# Reading an EF-hand surface through paired substitutions

The target is an EF-hand protein from Neocallimastigaceae, and the sequence shown may be only one of its domains.

Target sequence: MQEYLNNEKKESLIKTSHILTNEQFLNIENAFNYADNEKKGFLTKNDFKIAYVALWGYKPSKYEISVINENWPFEKKCVNFELFCNLMADKFHFQSRESKINQMFIAMDNKSQGYISLENFLEIIEKVVPFMDKTVAMKYFFQIDKKKKGKITYQEFENLIIKGME

Starting binder, a 71-residue minibinder: MSKKEELIKELREELKSAEEVFSNSPKAFGKFLIFILKKLMNFDEDEDDDEEIKEMKKEVRKILKEAKKEA

Structures and outcomes alike are computed, not measured: each effect on binding is a prediction, read from modelled interfaces.

## S23P with F29Y

Problem: S23 sits near the end of the binder's helix 1 and F29 in helix 2. Will S23P and F29Y together let the binder engage the target more strongly?

Solution: No, less strongly, by prediction, so the starting design remains the current lead. S23 makes a backbone hydrogen bond to the target's Q143; P23 only touches that residue. Y29 keeps F29's contacts with Y140, I144 and L160, and its side chain adds a hydrogen bond to the backbone of Y140. The bond lost at position 23 may outweigh that gain, though the pair cannot be separated.

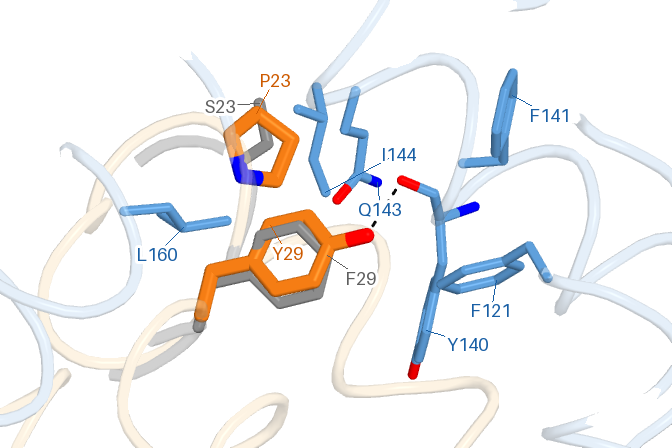
Binder substitutions F29Y and S23P near target residues Y140, Q143, I144 and L160, with old side chains gray, new ones orange and the target blue. In every panel, a dashed line is a polar contact in that particular model; the discussion ignores those that don't recur across predictions.

## E19L with P26K

Problem: E19 lies in helix 1, where it forms a salt bridge with the target's K139. P26 opens helix 2 against K163. What is the expected binding outcome of E19L plus P26K?

Solution: Probably improved binding, and this variant becomes the current lead. L19 gives up the salt bridge but still packs against K139 and Y140 and keeps its backbone hydrogen bond to Q143. K26 still rests against K163, although both are positively charged. Nearby, F29 picks up Q143 and L33 picks up L160. The contacts do not show clearly why the prediction rises, or which substitution matters more.

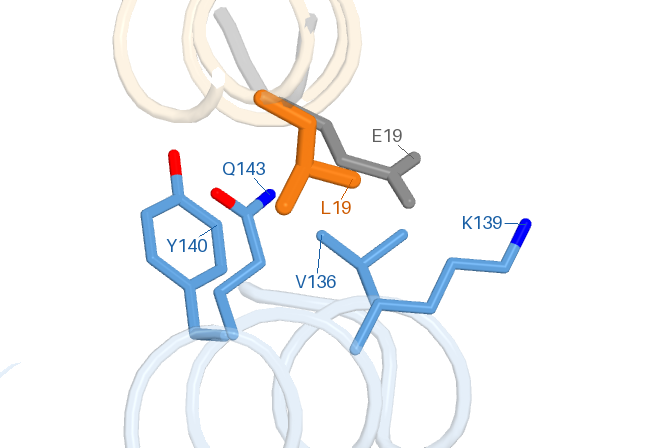
Binder substitution E19L near target residues V136, K139, Y140 and Q143.

## I8Q with F32Q

Problem: In the current lead, I8 of helix 1 packs against the target's F131, and F32 of helix 2 against Y140. Can you please tell me, is the variant with I8Q and F32Q better, worse, or the same as the current lead for binding the target?

Solution: Worse, and by a large predicted margin; the lead is unchanged. The model finds no dependable placement for this variant, so there are no new contacts to read. Both substitutions put a polar amide where a greasy side chain meets an aromatic ring, which is a plausible reason for the loss. Which one does more harm is unknown.

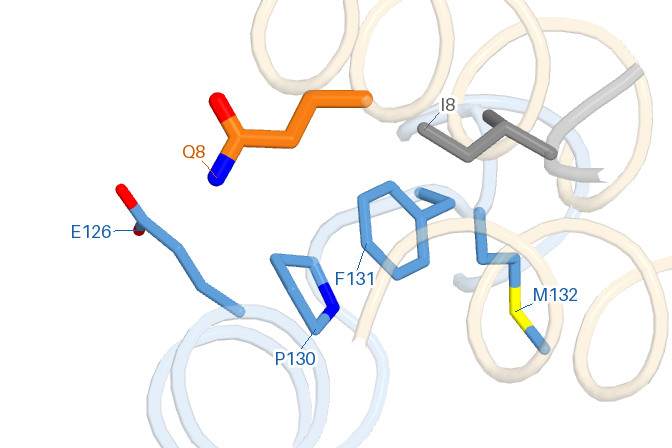
Binder substitution I8Q, laid onto the earlier design's pose, near target residues E126, P130, F131 and M132.

## L37W with I53W

Problem: L37, in helix 2, fits among the target's M104, M108 and F157. I53, in helix 3, touches F131. Is the variant with L37W and I53W predicted to be the better binder here?

Solution: No, predicted comparable, and the lead stays. W37 keeps only M104, while W53 holds F131 and adds P130. Elsewhere, R12 loses its salt bridge with the target's D133, but K26 gains L160 and I34 gains M104. Bulky tryptophan seems to trade contacts rather than add them, which would fit a level result.

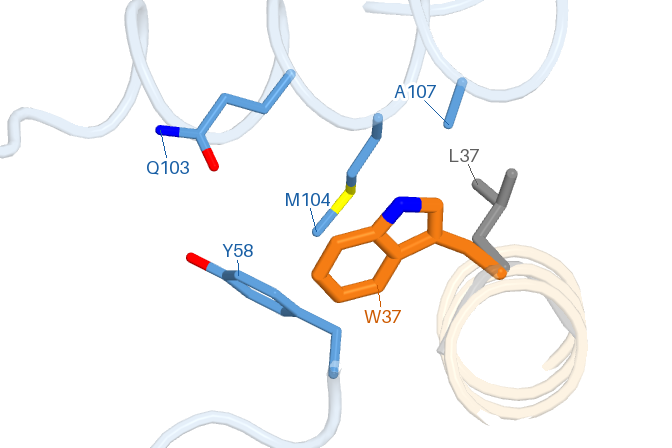
Binder substitution L37W, with the old binder laid onto the new pose, near target residues Y58, Q103, M104 and A107.

## S23K with K31N

Problem: S23 still holds its backbone hydrogen bond to Q143, and K31 in helix 2 lies against the target's G164. True or false: relative to the current lead, S23K with K31N would favor binding to the target.

Solution: False; it would strongly disfavor binding, by prediction, and the lead is kept. No trustworthy pose emerges, so the fate of either contact cannot be read. Lysine is much larger than serine and may crowd the spot beside Q143, but asparagine's part in the loss remains open.

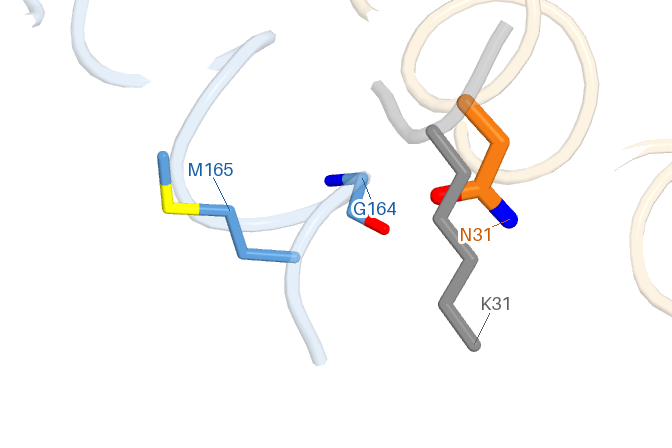
Binder substitution K31N near target residues G164 and M165.

## L40M with F43W

Problem: L40, late in helix 2, packs against the target's A107, I124 and V128. F43, in the loop that follows, covers K127. Will L40M and F43W let the binder engage the target more strongly?

Solution: No, less strongly, the prediction says, so nothing is carried forward. M40 keeps all three contacts and adds M108, and W43 still covers K127. The one listed loss is K39's contact with V128. That is thin evidence, and the contacts do not really explain the drop.

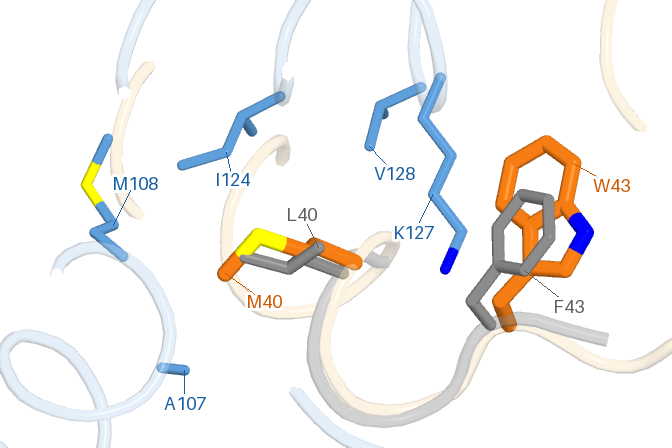
Binder substitutions L40M and F43W, with the old binder laid onto the new pose, near target residues A107, M108, I124, K127 and V128.

## L15W with L33F

Problem: L15, in the middle of helix 1, packs against the target's M132 and makes a backbone hydrogen bond to Y140. L33, in helix 2, meets F157, L160 and I161. What is the expected binding outcome of L15W plus L33F?

Solution: Probably much diminished binding; the lead does not move. Oddly, both new side chains touch more of the target: W15 adds V129 and a hydrogen bond to the backbone of P130, and F33 adds M108, F121 and I144. R12, however, loses its salt bridge with D133, and I36 loses V128. Two larger side chains may strain the fit, an inference that the contact list alone cannot confirm.

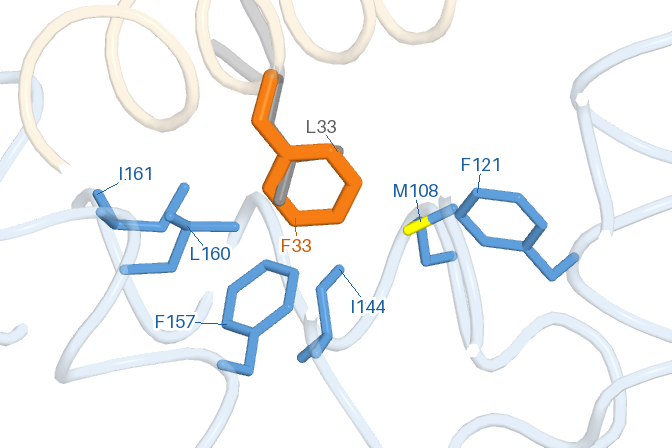
Binder substitution L33F near target residues M108, F121, I144, F157, L160 and I161.

## L37I with D49E

Problem: L37 returns, now paired with D49, a helix 3 residue with no steady contact to the target. Can you please tell me, is the variant with L37I and D49E better, worse, or the same as the current lead for binding the target?

Solution: Better, by prediction, and it becomes the new current lead. I37 keeps M104, M108 and F157, the contacts L37 had. E49 makes only a faint contact with F131. Around them, L33 and L40 each gain M108, and I34 gains M104. A small change of shape at position 37 may let its neighbors settle closer, but D49E could also contribute.

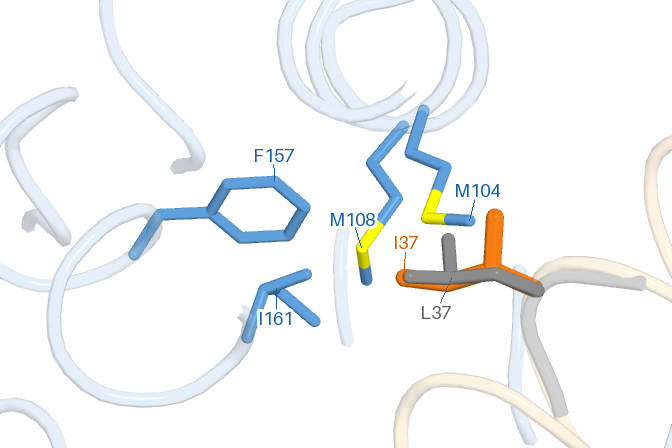
Binder substitution L37I near target residues M104, M108, F157 and I161.

## R12F with F32D

Problem: R12, in helix 1, pairs with the target's D133 in a salt bridge, and its side chain also hydrogen-bonds to the backbone of F131. F32 packs against Y140. Is the variant with R12F and F32D predicted to be the better binder here?

Solution: No, predicted far worse, and the lead holds. The binder has no reliable modelled position, so new contacts are unavailable. The chemistry suggests a reason: phenylalanine cannot form the salt bridge with D133, and aspartate puts a charge where an aromatic ring had been. The two effects are not separated.

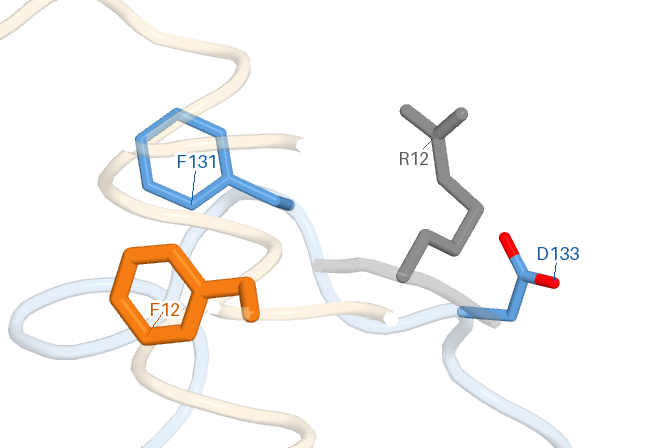
Binder substitution R12F, laid onto the earlier design's pose, near target residues F131 and D133.

## F29L with E52F

Problem: F29 packs against the target's Y140, Q143, I144 and L160. E52, in helix 3, has no steady partner. True or false: relative to the current lead, F29L with E52F would favor binding to the target.

Solution: False; binding would be roughly unaffected, by prediction, and the lead stays. L29 drops I144 but keeps the other three contacts. F52 gains V128 and F131, while L33, I34 and K39 each lose a contact. Leucine is still hydrophobic, which may be enough at position 29, unless F52 is hiding a cost.

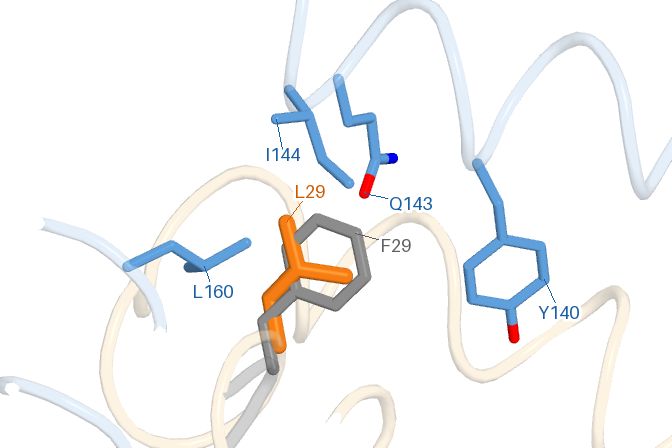
Binder substitution F29L near target residues Y140, Q143, I144 and L160.

## L15E with M41L

Problem: L15 packs against M132, and M41, near the end of helix 2, against the target's M104 and A107. Will L15E and M41L let the binder engage the target more strongly?

Solution: No, far less strongly, as modelled; the lead is retained. The variant's placement is too uncertain to yield contacts. M41L swaps one hydrophobic side chain for another, whereas L15E places a negative charge against greasy M132. The glutamate is the likelier culprit, but only by inference.

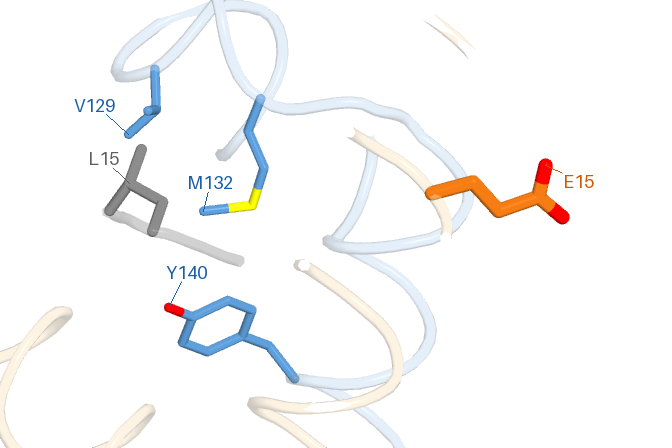
Binder substitution L15E, laid onto the earlier design's pose, near target residues V129, M132 and Y140.

## L15E with S23K

Problem: Now L15E is joined by S23K, both in helix 1. What is the expected binding outcome?

Solution: Probably greatly diminished binding, with the lead unchanged. This time a pose can be read. E15 still touches M132 and keeps the backbone hydrogen bond to Y140, but K23 barely reaches Q143 and its backbone hydrogen bond is gone. K16 also loses V136. A charge against M132 and a missing bond at Q143 could both count.

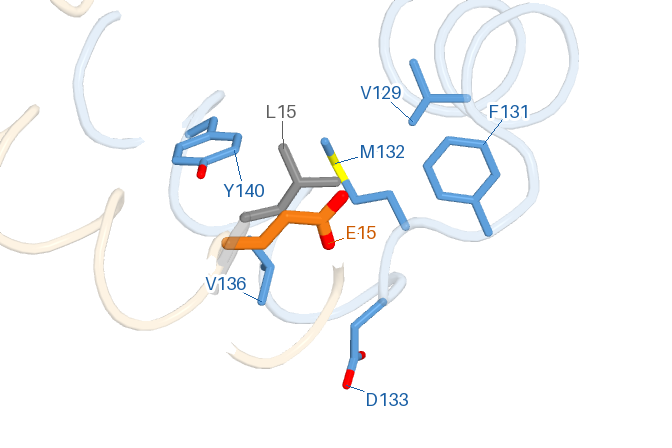
Binder substitution L15E near target residues V129, F131, M132, D133, V136 and Y140.

## L15E with F29L

Problem: Here L15E is combined with F29L. Can you please tell me, is this variant better, worse, or the same as the current lead for binding the target?

Solution: Worse, with a large predicted drop; the lead stands. E15 loses its backbone hydrogen bond to Y140, though it touches V136 and its side chain hydrogen-bonds to the backbone of D133. L29 keeps every contact of F29 and adds a backbone hydrogen bond to Y140. Since F29L beside E52F came out level, suspicion falls on E15, a negative charge now close to acidic D133.

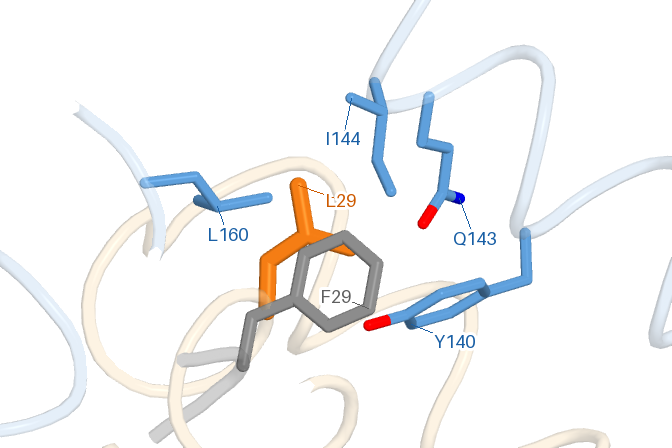
Binder substitution F29L near target residues Y140, Q143, I144 and L160.

## I34V with I53V

Problem: I34, in helix 2, packs against the target's M104, I161, G164 and M165, and I53 against F131. Is the variant with I34V and I53V predicted to be the better binder here?

Solution: No, predicted comparable, so the lead is kept. V34 holds I161 and G164 but lets go of M104 and M165, and V53 only grazes F131. L33 swaps three contacts for one with I144. Valine is slightly smaller yet still hydrophobic, which may be why so many lost contacts cost so little.

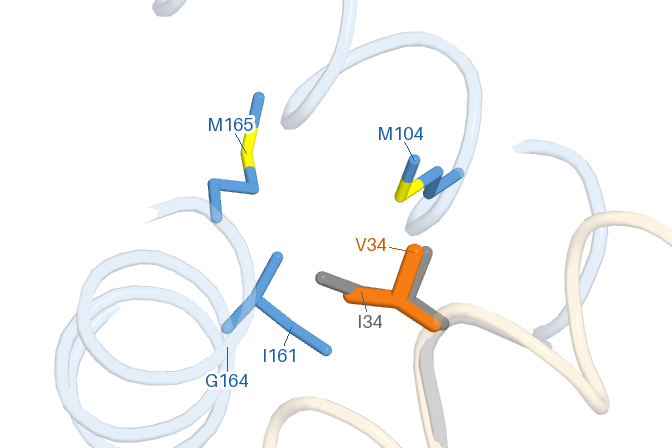
Binder substitution I34V near target residues M104, I161, G164 and M165.

## A18L with I34P

Problem: A18, in helix 1, makes only slight contact with the target's Y140. True or false: relative to the current lead, A18L with I34P would favor binding to the target.

Solution: False; it would strongly disfavor binding, by prediction, and is not carried forward. L18 has no steady contact, and P34 keeps M104 and I161 but loses G164 and M165. L19 also loses its backbone hydrogen bond to Q143. Proline tends to disrupt a helix, so I34P is a reasonable suspect, though A18L is untested alone.

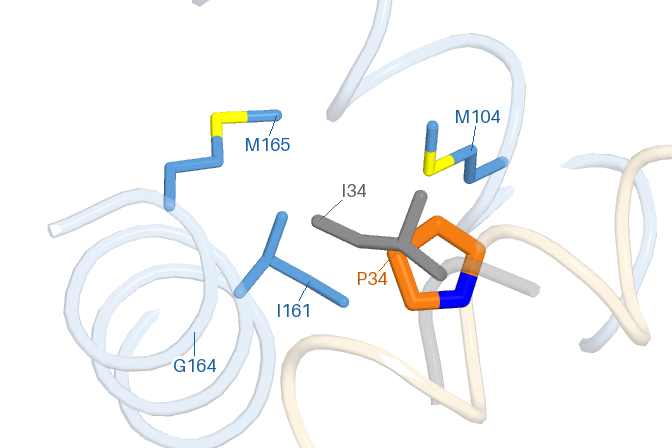
Binder substitution I34P near target residues M104, I161, G164 and M165.

## K27A with I53M

Problem: K27, early in helix 2, lies loosely by the target's K163, G164 and E166. Will K27A and I53M let the binder engage the target more strongly?

Solution: No, about as strongly, by prediction; the lead remains. A27 gives up only a faint contact with E166, and M53 still packs against F131, although I8 loses its own contact there. Position 27 touches the target so lightly that shortening its side chain probably matters little.

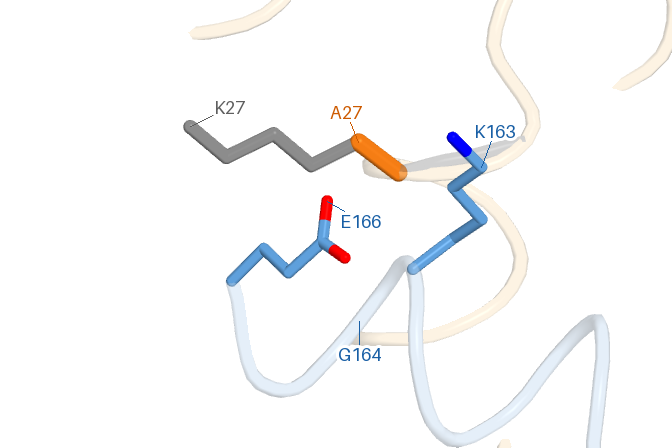
Binder substitution K27A near target residues K163, G164 and E166.

## R12M with I37F

Problem: R12 holds D133, and I37 sits among M104, M108 and F157. What is the expected binding outcome of R12M plus I37F?

Solution: Probably diminished binding, so the lead is unchanged. M12 packs against F131 and M132 but loses both the salt bridge and the side-chain hydrogen bond. F37 keeps its three partners and adds I161, while L33 loses M108 and F157. Losing arginine's charge opposite D133 is a plausible cause, with the bulkier F37 a possible second.

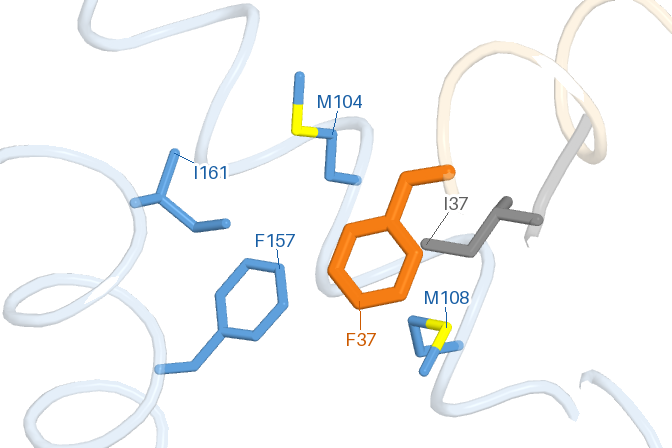
Binder substitution I37F near target residues M104, M108, F157 and I161.

## L15I with K27P

Problem: L15I is a mild change of shape, and K27P puts a proline into helix 2. Can you please tell me, is this variant better, worse, or the same as the current lead for binding the target?

Solution: Worse, and far worse by prediction. I15 still packs against M132 but loses the backbone hydrogen bond to Y140, and L19 loses its own to Q143. P27 touches the target as lightly as ever. Since K27A came through level, the trouble may be proline's effect on the helix, the change at L15, or both.

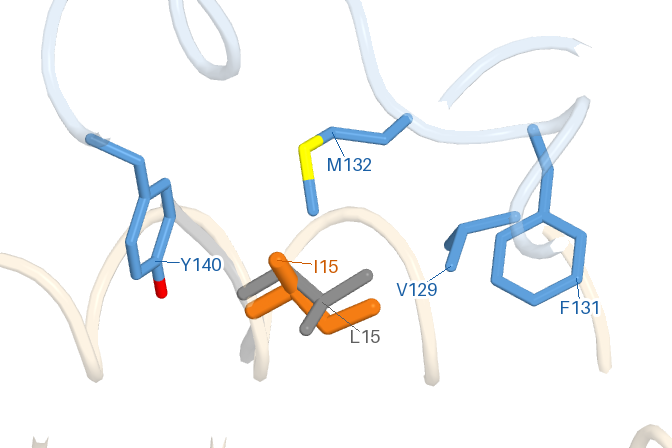
Binder substitution L15I near target residues V129, F131, M132 and Y140.

## The design that stands at the end

The overall best by prediction is the current lead set by L37I with D49E, which also carries E19L and P26K.

Final binder: MSKKEELIKELREELKSALEVFSNSKKAFGKFLIFIIKKLMNFDEDEDEDEEIKEMKKEVRKILKEAKKEA

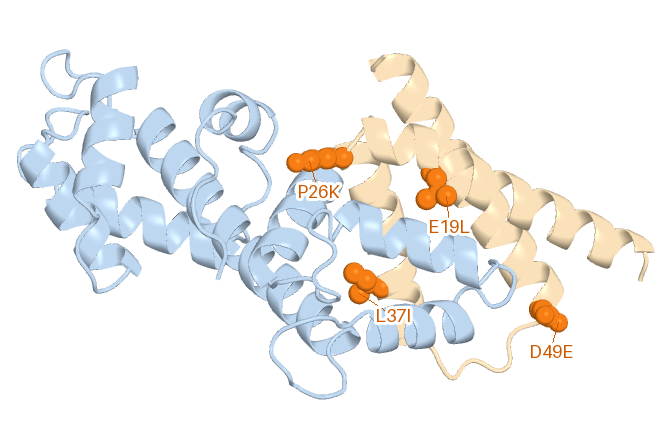
The whole final complex, with the target pale blue, the binder pale orange, and the side chains that differ from the start shown as orange spheres.

## What this target wants from a binder

The predictions favor a helix 1 that lays hydrophobic side chains along the target's F131 and M132 while keeping an arginine at position 12 for D133. Both replacements of R12 lose ground, though each has a partner. L15 deserves the most caution: tryptophan, glutamate and isoleucine there all fall far behind, always alongside a second substitution. At position 19, leucine is compatible with a better prediction despite the lost salt bridge. S23 is best left alone, since proline and lysine both accompany losses.

In helix 2, the predictions favor hydrophobic side chains facing Y140, M104, M108, F157 and I161. F32 should probably stay nonpolar. Position 29 accepts leucine in one pairing, and position 34 accepts valine but probably not proline. Position 37 looks sensitive to size: isoleucine appears in an improved design, tryptophan in a level one and phenylalanine in a weaker one. Position 53, in helix 3, is forgiving, with tryptophan, valine and methionine all appearing in level variants.

What to avoid, then, is polar or charged groups facing the target's greasy patches, proline within helix 2, and the assumption that more contacts mean better binding. Every variant here changes two residues at once, so these lessons about single positions remain inferences.